Client: The target is a Neoehrlichia protein of the polyketide cyclase / dehydrase and lipid transport family.

Target sequence: MPNEYKFWSEDIVDFCATDLFSIVLDVEKYPDFLPWCTAVYIKNRGDKFIVADLIASFKGIRGSYSSYIRFCAPTSTDDGWIKIESIEGIFDFLYSNWVFIPCNSKKSLVRFCINCSFKYKALHSMFNFTSPIIQKNLILAFKNRASYLFNRDLNA

Starting minibinder: MEEVIEFIKKLSSLLEEMVEELEEKPSDEKGKDLELAKAFGKFMLMQLVKEYGEELEKEGIDLKDVLKEKLGKFFDEEEIEEILKVKKN

Here is the predicted structure of the unmutated complex.
Amino acid sequence: MPNEYKFWSEDIVDFCATDLFSIVLDVEKYPDFLPWCTAVYIKNRGDKFIVADLIASFKGIRGSYSSYIRFCAPTSTDDGWIKIESIEGIFDFLYSNWVFIPCNSKKSLVRFCINCSFKYKALHSMFNFTSPIIQKNLILAFKNRASYLFNRDLNA
Amino acid sequence: MEEVIEFIKKLSSLLEEMVEELEEKPSDEKGKDLELAKAFGKFMLMQLVKEYGEELEKEGIDLKDVLKEKLGKFFDEEEIEEILKVKKN
């Protein structure tokens, strides 16, 4: 195995697969609800891919990295997915994968996985310690966004 | 809880090392790496404070003082306050 470091989560959510897929794919809206994301610029867009620059900023600290996003939309019966590859920065590689599995018209099973390798060894142990919390909070952020857009009382 | 303090120490050491490398051989790429490491480190800290901040306060740990001592070279007081306030967000 190459030097891969990953975590994953799986959660049944009270939103259909199509709705969740669209929220995760709409990267231009990330600054509206992800505090660490200041801006997103679309560099290129095709039928099955997006190339975007994501600007991460916390007052006085800025970072940017290019993301290559490939996707396939779900149907009422077929799984959807989004695969994101980041190609610059402090990572040797950073891949993330979303899978959206339809359960019914109101529910879906969402899988999220991050797989990465860092240029700096110290970041590996820091990420490994933090990754379960990142995973939980990221899924929660997207669930809260879905509630805000479609049903504010769904997860109260 | 000691793991959060150890995390802060590791981040401080990493950022010090990256600054030394940048000063020794300046480059735009290494400058970008430093800014990304600071942003990613801050992001991870915010997640940890959101999860463990109340427990640390119960144990009498002054997290603001620890962040100022270990990371004050890299994050100003406003940024440290932002890290500490993430529990409400």
């Amino acid at each position: 195995m190459p030097n891969e470091y990953k975590f994953w989560s799986e959660d049944i959510v009270d939103f259909c697969a199509t709705d969740l897929f669209s929220i995760v794919l709409d990267v231009e809206k990330y600054p509206d609800f992800l505090p660490w994301c200041t801006a997103v610029y679309i560099k290129n867009r095709g039928d099955k891919f997006i190339v975007a620059d994501l600007i991460a900023s916390f007052k006085g600290i800025r970072g940017s990295y290019s993301s290559y996003i490939r996707f396939c939309a779900p149907t009422s019966t077929d799984d959807g997915w989004i695969k994101i590859e980041s190609i610059e920065g402090i990572f040797d590689f950073l891949y993330s994968n979303w899978v959206f599995i339809p359960c019914n018209s109101k529910k879906s099973l969402v899988r999220f996985c991050i797989n990465c390798s860092f240029k700096y060894k110290a970041l590996h142990s820091m990420f490994n310690f933090t990754s379960p919390i990142i995973q939980k909070n990221l899924i929660l952020a997207f669930k809260n966004r879905a509630s805000y857009l479609f049903n504010r009382d769904l997860n109260a | 809880m000691e793991e959060v303090i150890e995390f802060i120490k590791k981040l401080s050491s990493l950022l010090e090392e990256m600054v030394e490398e940048l000063e020794e051989k300046p480059s735009d790429e290494k400058g970008k790496d430093l800014e990304l490491a600071k942003a990613f480190g801050k992001f991870m800290l915010m997640q940890l404070v959101k999860e463990y901040g109340e427990e640390l306060e119960k144990e009498g740990i002054d997290l603001k003082d620890v962040l100022k001592e270990k990371l004050g070279k890299f994050f100003d007081e406003e940024e440290i306050e932002e890290i500490l306030k993430v529990k409400k967000n």

Consultant: All structures and binding effects here are computed rather than measured.

Client: With the starting binder as the baseline, can I order D to A at position 33 plus E to F at position 51 without worrying about losing binding?

Consultant: No, predicted binding drops sharply. On the binder's second helix, D33 forms a salt bridge with target K119, while E51 forms one with target K136 and touches I133. Neither replacement carries a charge. The variant has no reliable pose, so the cause is uncertain.

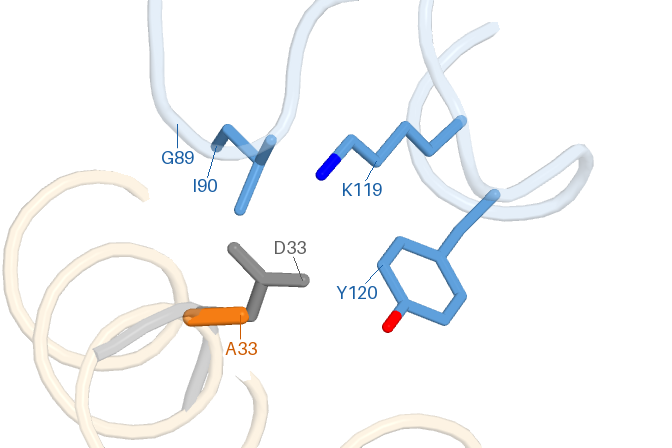
D to A at position 33 on the earlier pose, near target K119, with the old side chain gray, the new orange and target residues blue. Here and below, any dashes link polar atoms that lie close in one sampled model; the text follows the consensus of the predictions, so the two can differ.

Client: Is F to Q at position 7, with A to I at position 39, likely to make the binder stickier?

Consultant: No, it is predicted to be far less sticky. F7, on the binder's first helix, rests against target M126, and A39 grazes target F58 and I61. Glutamine may suit methionine poorly and isoleucine may crowd its site, but no dependable pose emerges to show either.

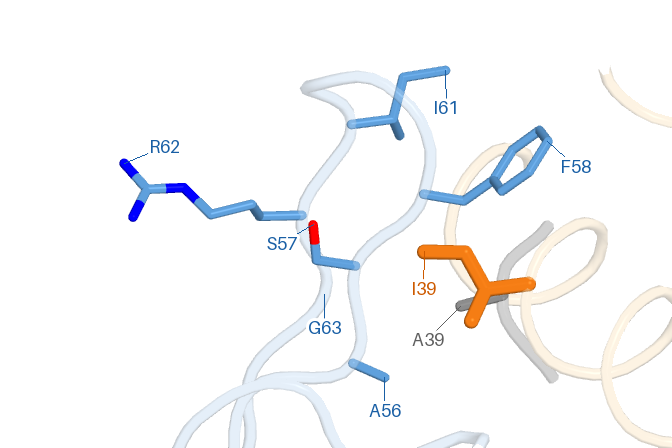
A to I at position 39, near target F58 and I61.

Client: Is binding preserved with E to Y at position 29 and M to F at position 46?

Consultant: No, predicted binding is reduced. Phenylalanine meets target F58 as methionine does, but tyrosine gives up the salt bridge to target K119 and finds no steady partner. Binder E78 also loses its bridge to target K59, so weaker charge pairing may contribute.

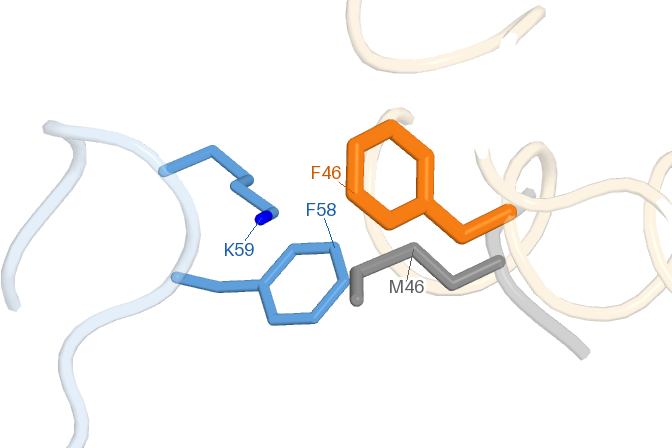
M to F at position 46, near target F58 and K59.

Client: Claim: K to F at position 10 with E to K at position 35 beats the baseline. Agree or disagree?

Consultant: Disagree; it is predicted to bind much worse. Binder K10 hydrogen-bonds to target S125 and touches M126. Phenylalanine touches both and F129, but cannot make that bond. Position 35 only brushes the target either way, though its charge reverses. Either mutation could be responsible.

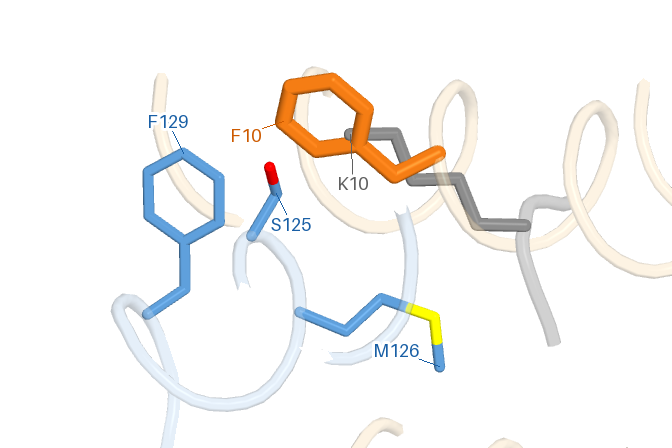
K to F at position 10, near target S125, M126 and F129.

Client: What happens to binding if we go with K to R at position 25 and K to Y at position 50?

Consultant: Predicted binding improves, and this becomes the baseline. Binder K50 hardly reaches target N137, whereas tyrosine lies against both N137 and P35. Aromatic rings pair well with proline, which plausibly helps. Position 25, in a binder loop, has no steady contact before or after, though its contribution isn't isolated.

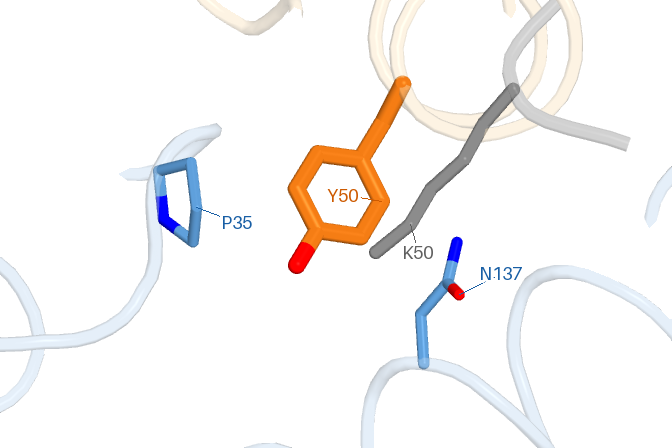
K to Y at position 50, near target P35 and N137.

Client: Can I safely order K to Y at position 32 with F to L at position 40?

Consultant: No, binding is expected to fall steeply. Binder F40 nestles among target I90, F91, F118 and F127; leucine keeps only I90 and F118, probably underfilling this aromatic cluster. Position 32 also loses a backbone hydrogen bond to target Y65, and its tyrosine only skims target S64.

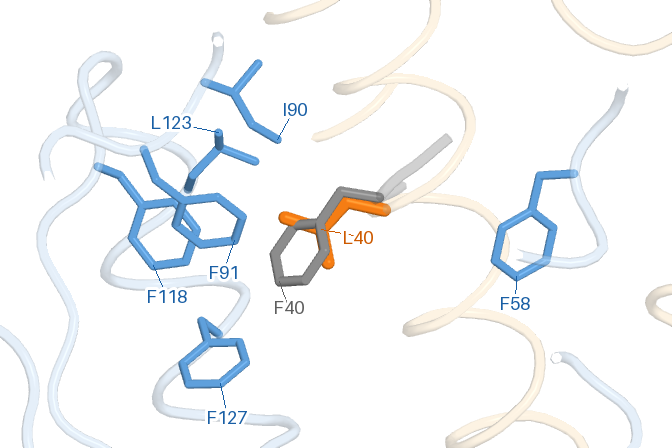
F to L at position 40, among target I90, F91, F118 and F127.

Client: Is F to W at position 7, with L to P at position 14, likely to be stickier?

Consultant: No, the prediction is less sticky. Tryptophan keeps target M126 and adds F129 and a hydrogen bond to S125. But where binder L14 covers target Y120, A122, L123 and M126, proline retains only A122. The pose shifts, possibly because proline disturbs the first helix.

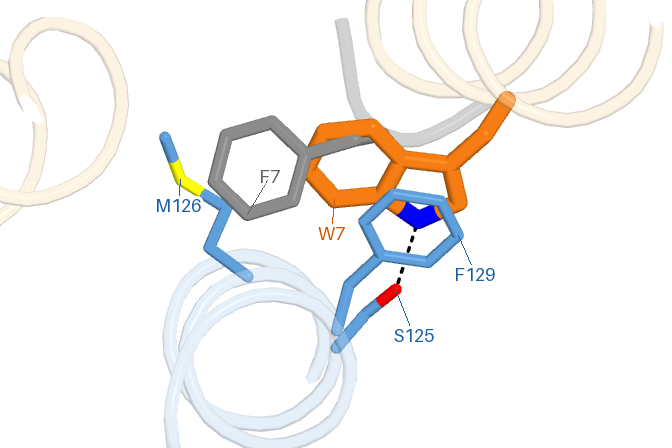
F to W at position 7, with the old binder laid onto the new pose, near target S125, M126 and F129.

Client: Is binding preserved with A to T at position 39 and E to A at position 79?

Consultant: No, modelled binding declines. Binder A39 sits against target F58, while threonine merely grazes target I61, R62 and G63. Position 79, on the fourth helix, loses a faint contact with target K59. Both variants with a branched residue at 39 fare worse, hinting that space there is tight.

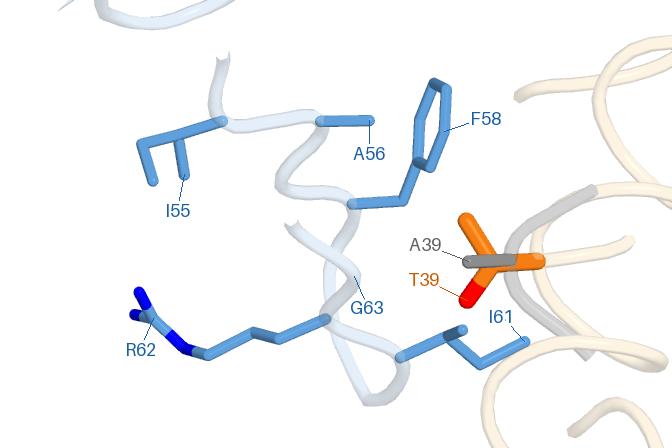
A to T at position 39, near target F58, I61, R62 and G63.

Client: Claim: Q to H at position 47 with E to S at position 51 makes a better binder. Agree or disagree?

Consultant: Agree, it is predicted to bind better, and both mutations join the baseline. Histidine keeps glutamine's contacts with target W36 and I134 and its hydrogen bond to N137, and now also presses against N137. Serine trades target I133 and the K136 salt bridge for another hydrogen bond to N137. Two polar partners seem to suit that asparagine.

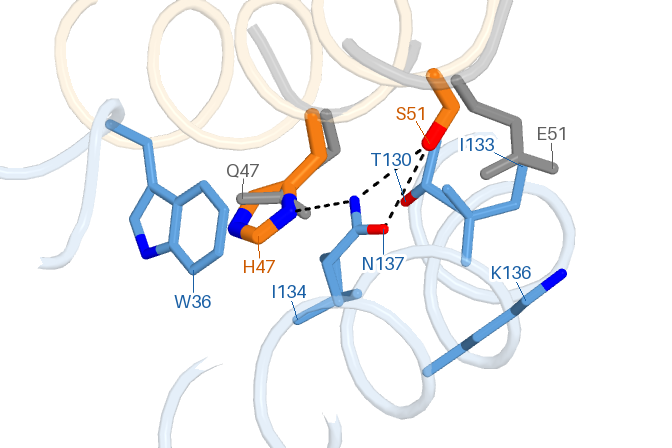
Q to H at position 47 and E to S at position 51, near target W36, I134, K136 and N137.

Client: What happens with L to E at position 11 and L to V at position 14?

Consultant: Predicted binding gets weaker. Position 11 still touches target M126, but now puts a charge against a greasy side chain. The shorter valine keeps target A122 and picks up M126, but loses Y120 and L123. Both changes plausibly weaken the first helix's hydrophobic face.

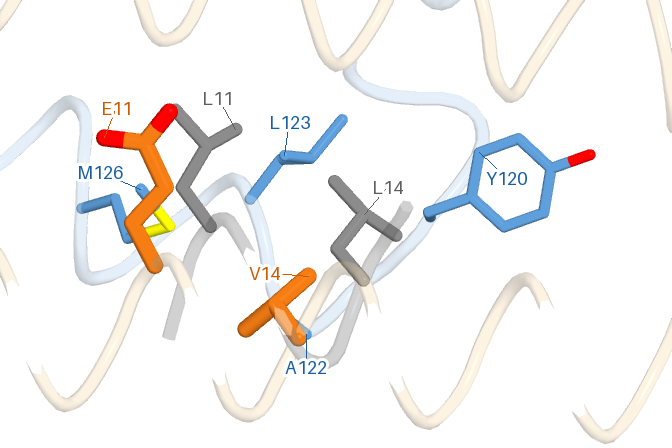
L to E at position 11 and L to V at position 14, near target Y120, L123 and M126.

Client: Can I order M to V at position 46 with H to V at position 47 without losing binding?

Consultant: No, the predicted loss is large. Position 46 moves from target W36 to F58. Valine at 47 keeps only target I134, losing W36 and the hydrogen bond to N137, and the pose shifts. Short, branched valines probably lack the reach needed here, and they favor helices less than methionine does.

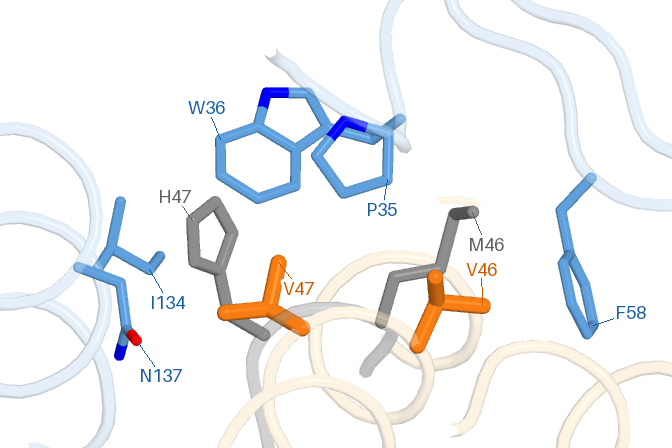
M to V at position 46 and H to V at position 47, near target W36, F58, I134 and N137.

Client: Is E to D at position 17, with K to Y at position 42, likely to be stickier?

Consultant: No, it is predicted to be much less sticky. Position 17 goes from no steady contact to brushing target A122. Tyrosine keeps lysine's contact with target F58 and adds I61, while binder A39 loses F58 and binder Y50 loses target W36. These contacts don't readily explain so large a drop.

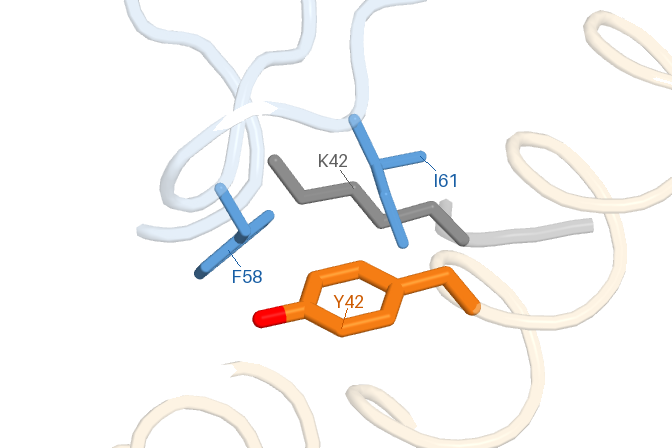
K to Y at position 42, near target F58 and I61.

Client: Is binding preserved with L to F at position 14 and E to L at position 21?

Consultant: Yes, predicted binding is essentially preserved, and the baseline stays as it is. Phenylalanine keeps leucine's contacts with target Y120, A122 and L123 and adds M126, so this patch appears to accept either. Position 21 loses only a marginal contact with target Y120.

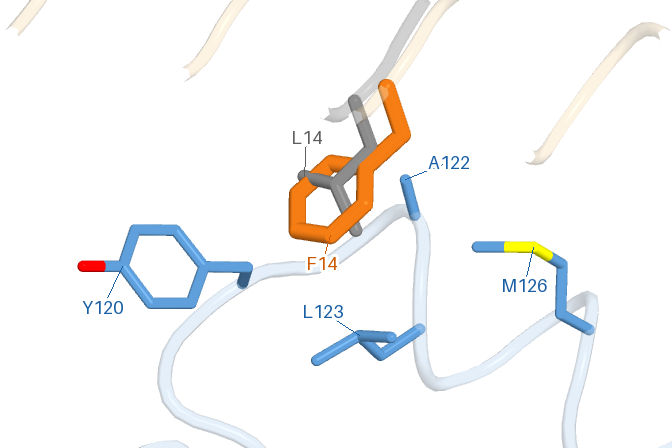
L to F at position 14, near target Y120, A122, L123 and M126.

Client: Claim: E to I at position 35 with F to L at position 43 beats the baseline. Agree or disagree?

Consultant: Disagree; it is predicted to bind worse. Isoleucine firms up a glancing contact with target I61. However, binder F43 spans target W36, F58 and I134, and leucine misses I134. The larger ring may be needed to bridge all three.

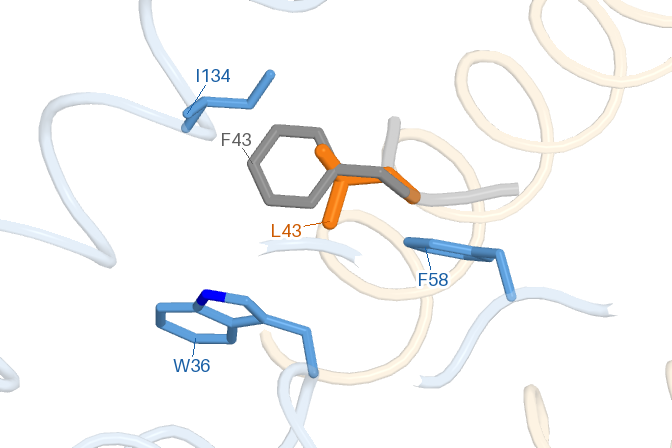
F to L at position 43, near target W36, F58 and I134.

Client: What happens with F to N at position 7 and L to Y at position 14?

Consultant: Computed binding weakens. Position 7 leaves target M126 and T130 for F129. Position 14 leaves target Y120, A122 and L123 for S125, M126 and F129. The first helix seems to slide, perhaps because both new residues are more polar.

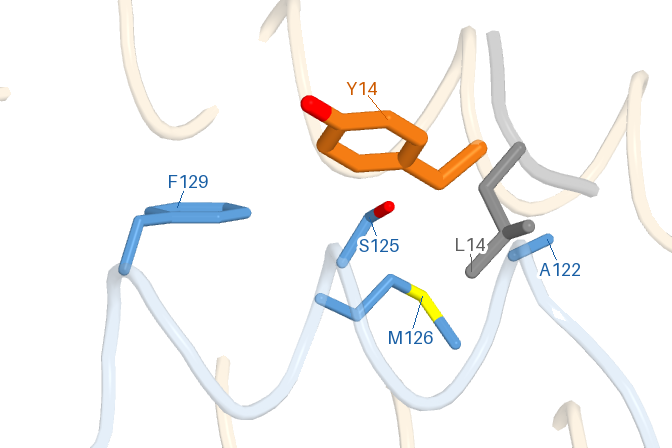
L to Y at position 14, with the old binder laid onto the new pose, near target A122, S125, M126 and F129.

Client: Can I order Y to Q at position 50 with Y to E at position 52 without worry?

Consultant: No, predicted binding falls sharply. Binder Y50 covers target P35, W36 and N137, and binder Y52 rests on target I133. Removing both rings probably strips away useful packing, but the variant has no trustworthy pose to confirm that.

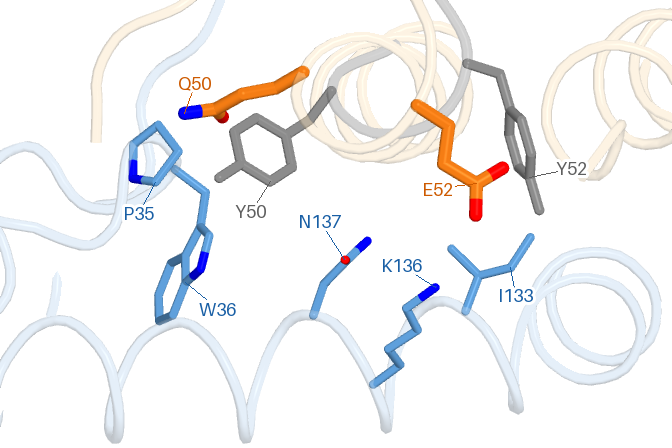
Y to Q at position 50 and Y to E at position 52, near target P35, W36, I133 and N137.

Client: Which design comes out best overall?

Consultant: The one carrying K to R at position 25, Q to H at position 47, K to Y at position 50 and E to S at position 51. It is predicted to bind far better than the start, with a confidently modelled interface.

Final sequence: MEEVIEFIKKLSSLLEEMVEELEERPSDEKGKDLELAKAFGKFMLMHLVYSYGEELEKEGIDLKDVLKEKLGKFFDEEEIEEILKVKKN

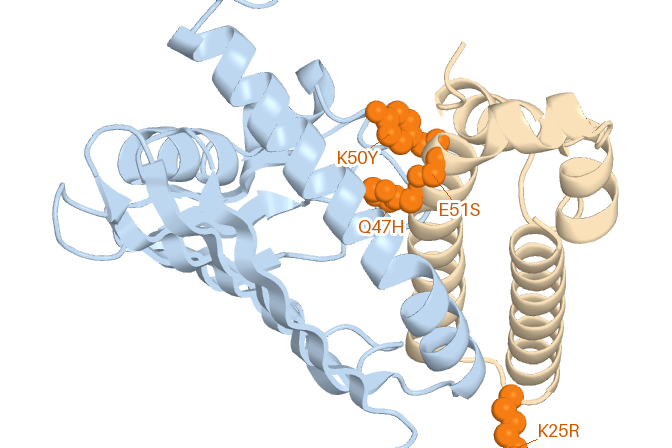
The final complex, with the target pale blue, the binder pale orange and the changed side chains as orange spheres.

Client: What does this target want from a binder?

Consultant: Every trial pairs two mutations, so preferences at single positions are inferences. The predictions favor an aromatic core on the binder's second helix: F40 among target I90, F91, F118 and F127, and F43 across target W36, F58 and I134. Nearby, they favor a small A39, hydrogen-bonding H47 and S51 at target N137, and tyrosines at 50 and 52 against target P35 and I133.

On the first helix, they favor hydrophobic F7 and L11 against target M126, leucine or phenylalanine at 14, and K10 bonding to target S125. Binder D33 retains its salt bridge to target K119, while the bridge to target K136 appears dispensable.

The predictions argue against shrinking the core aromatics, branched residues at 39, 46 or 47, and proline or polar replacements in the first helix's hydrophobic face.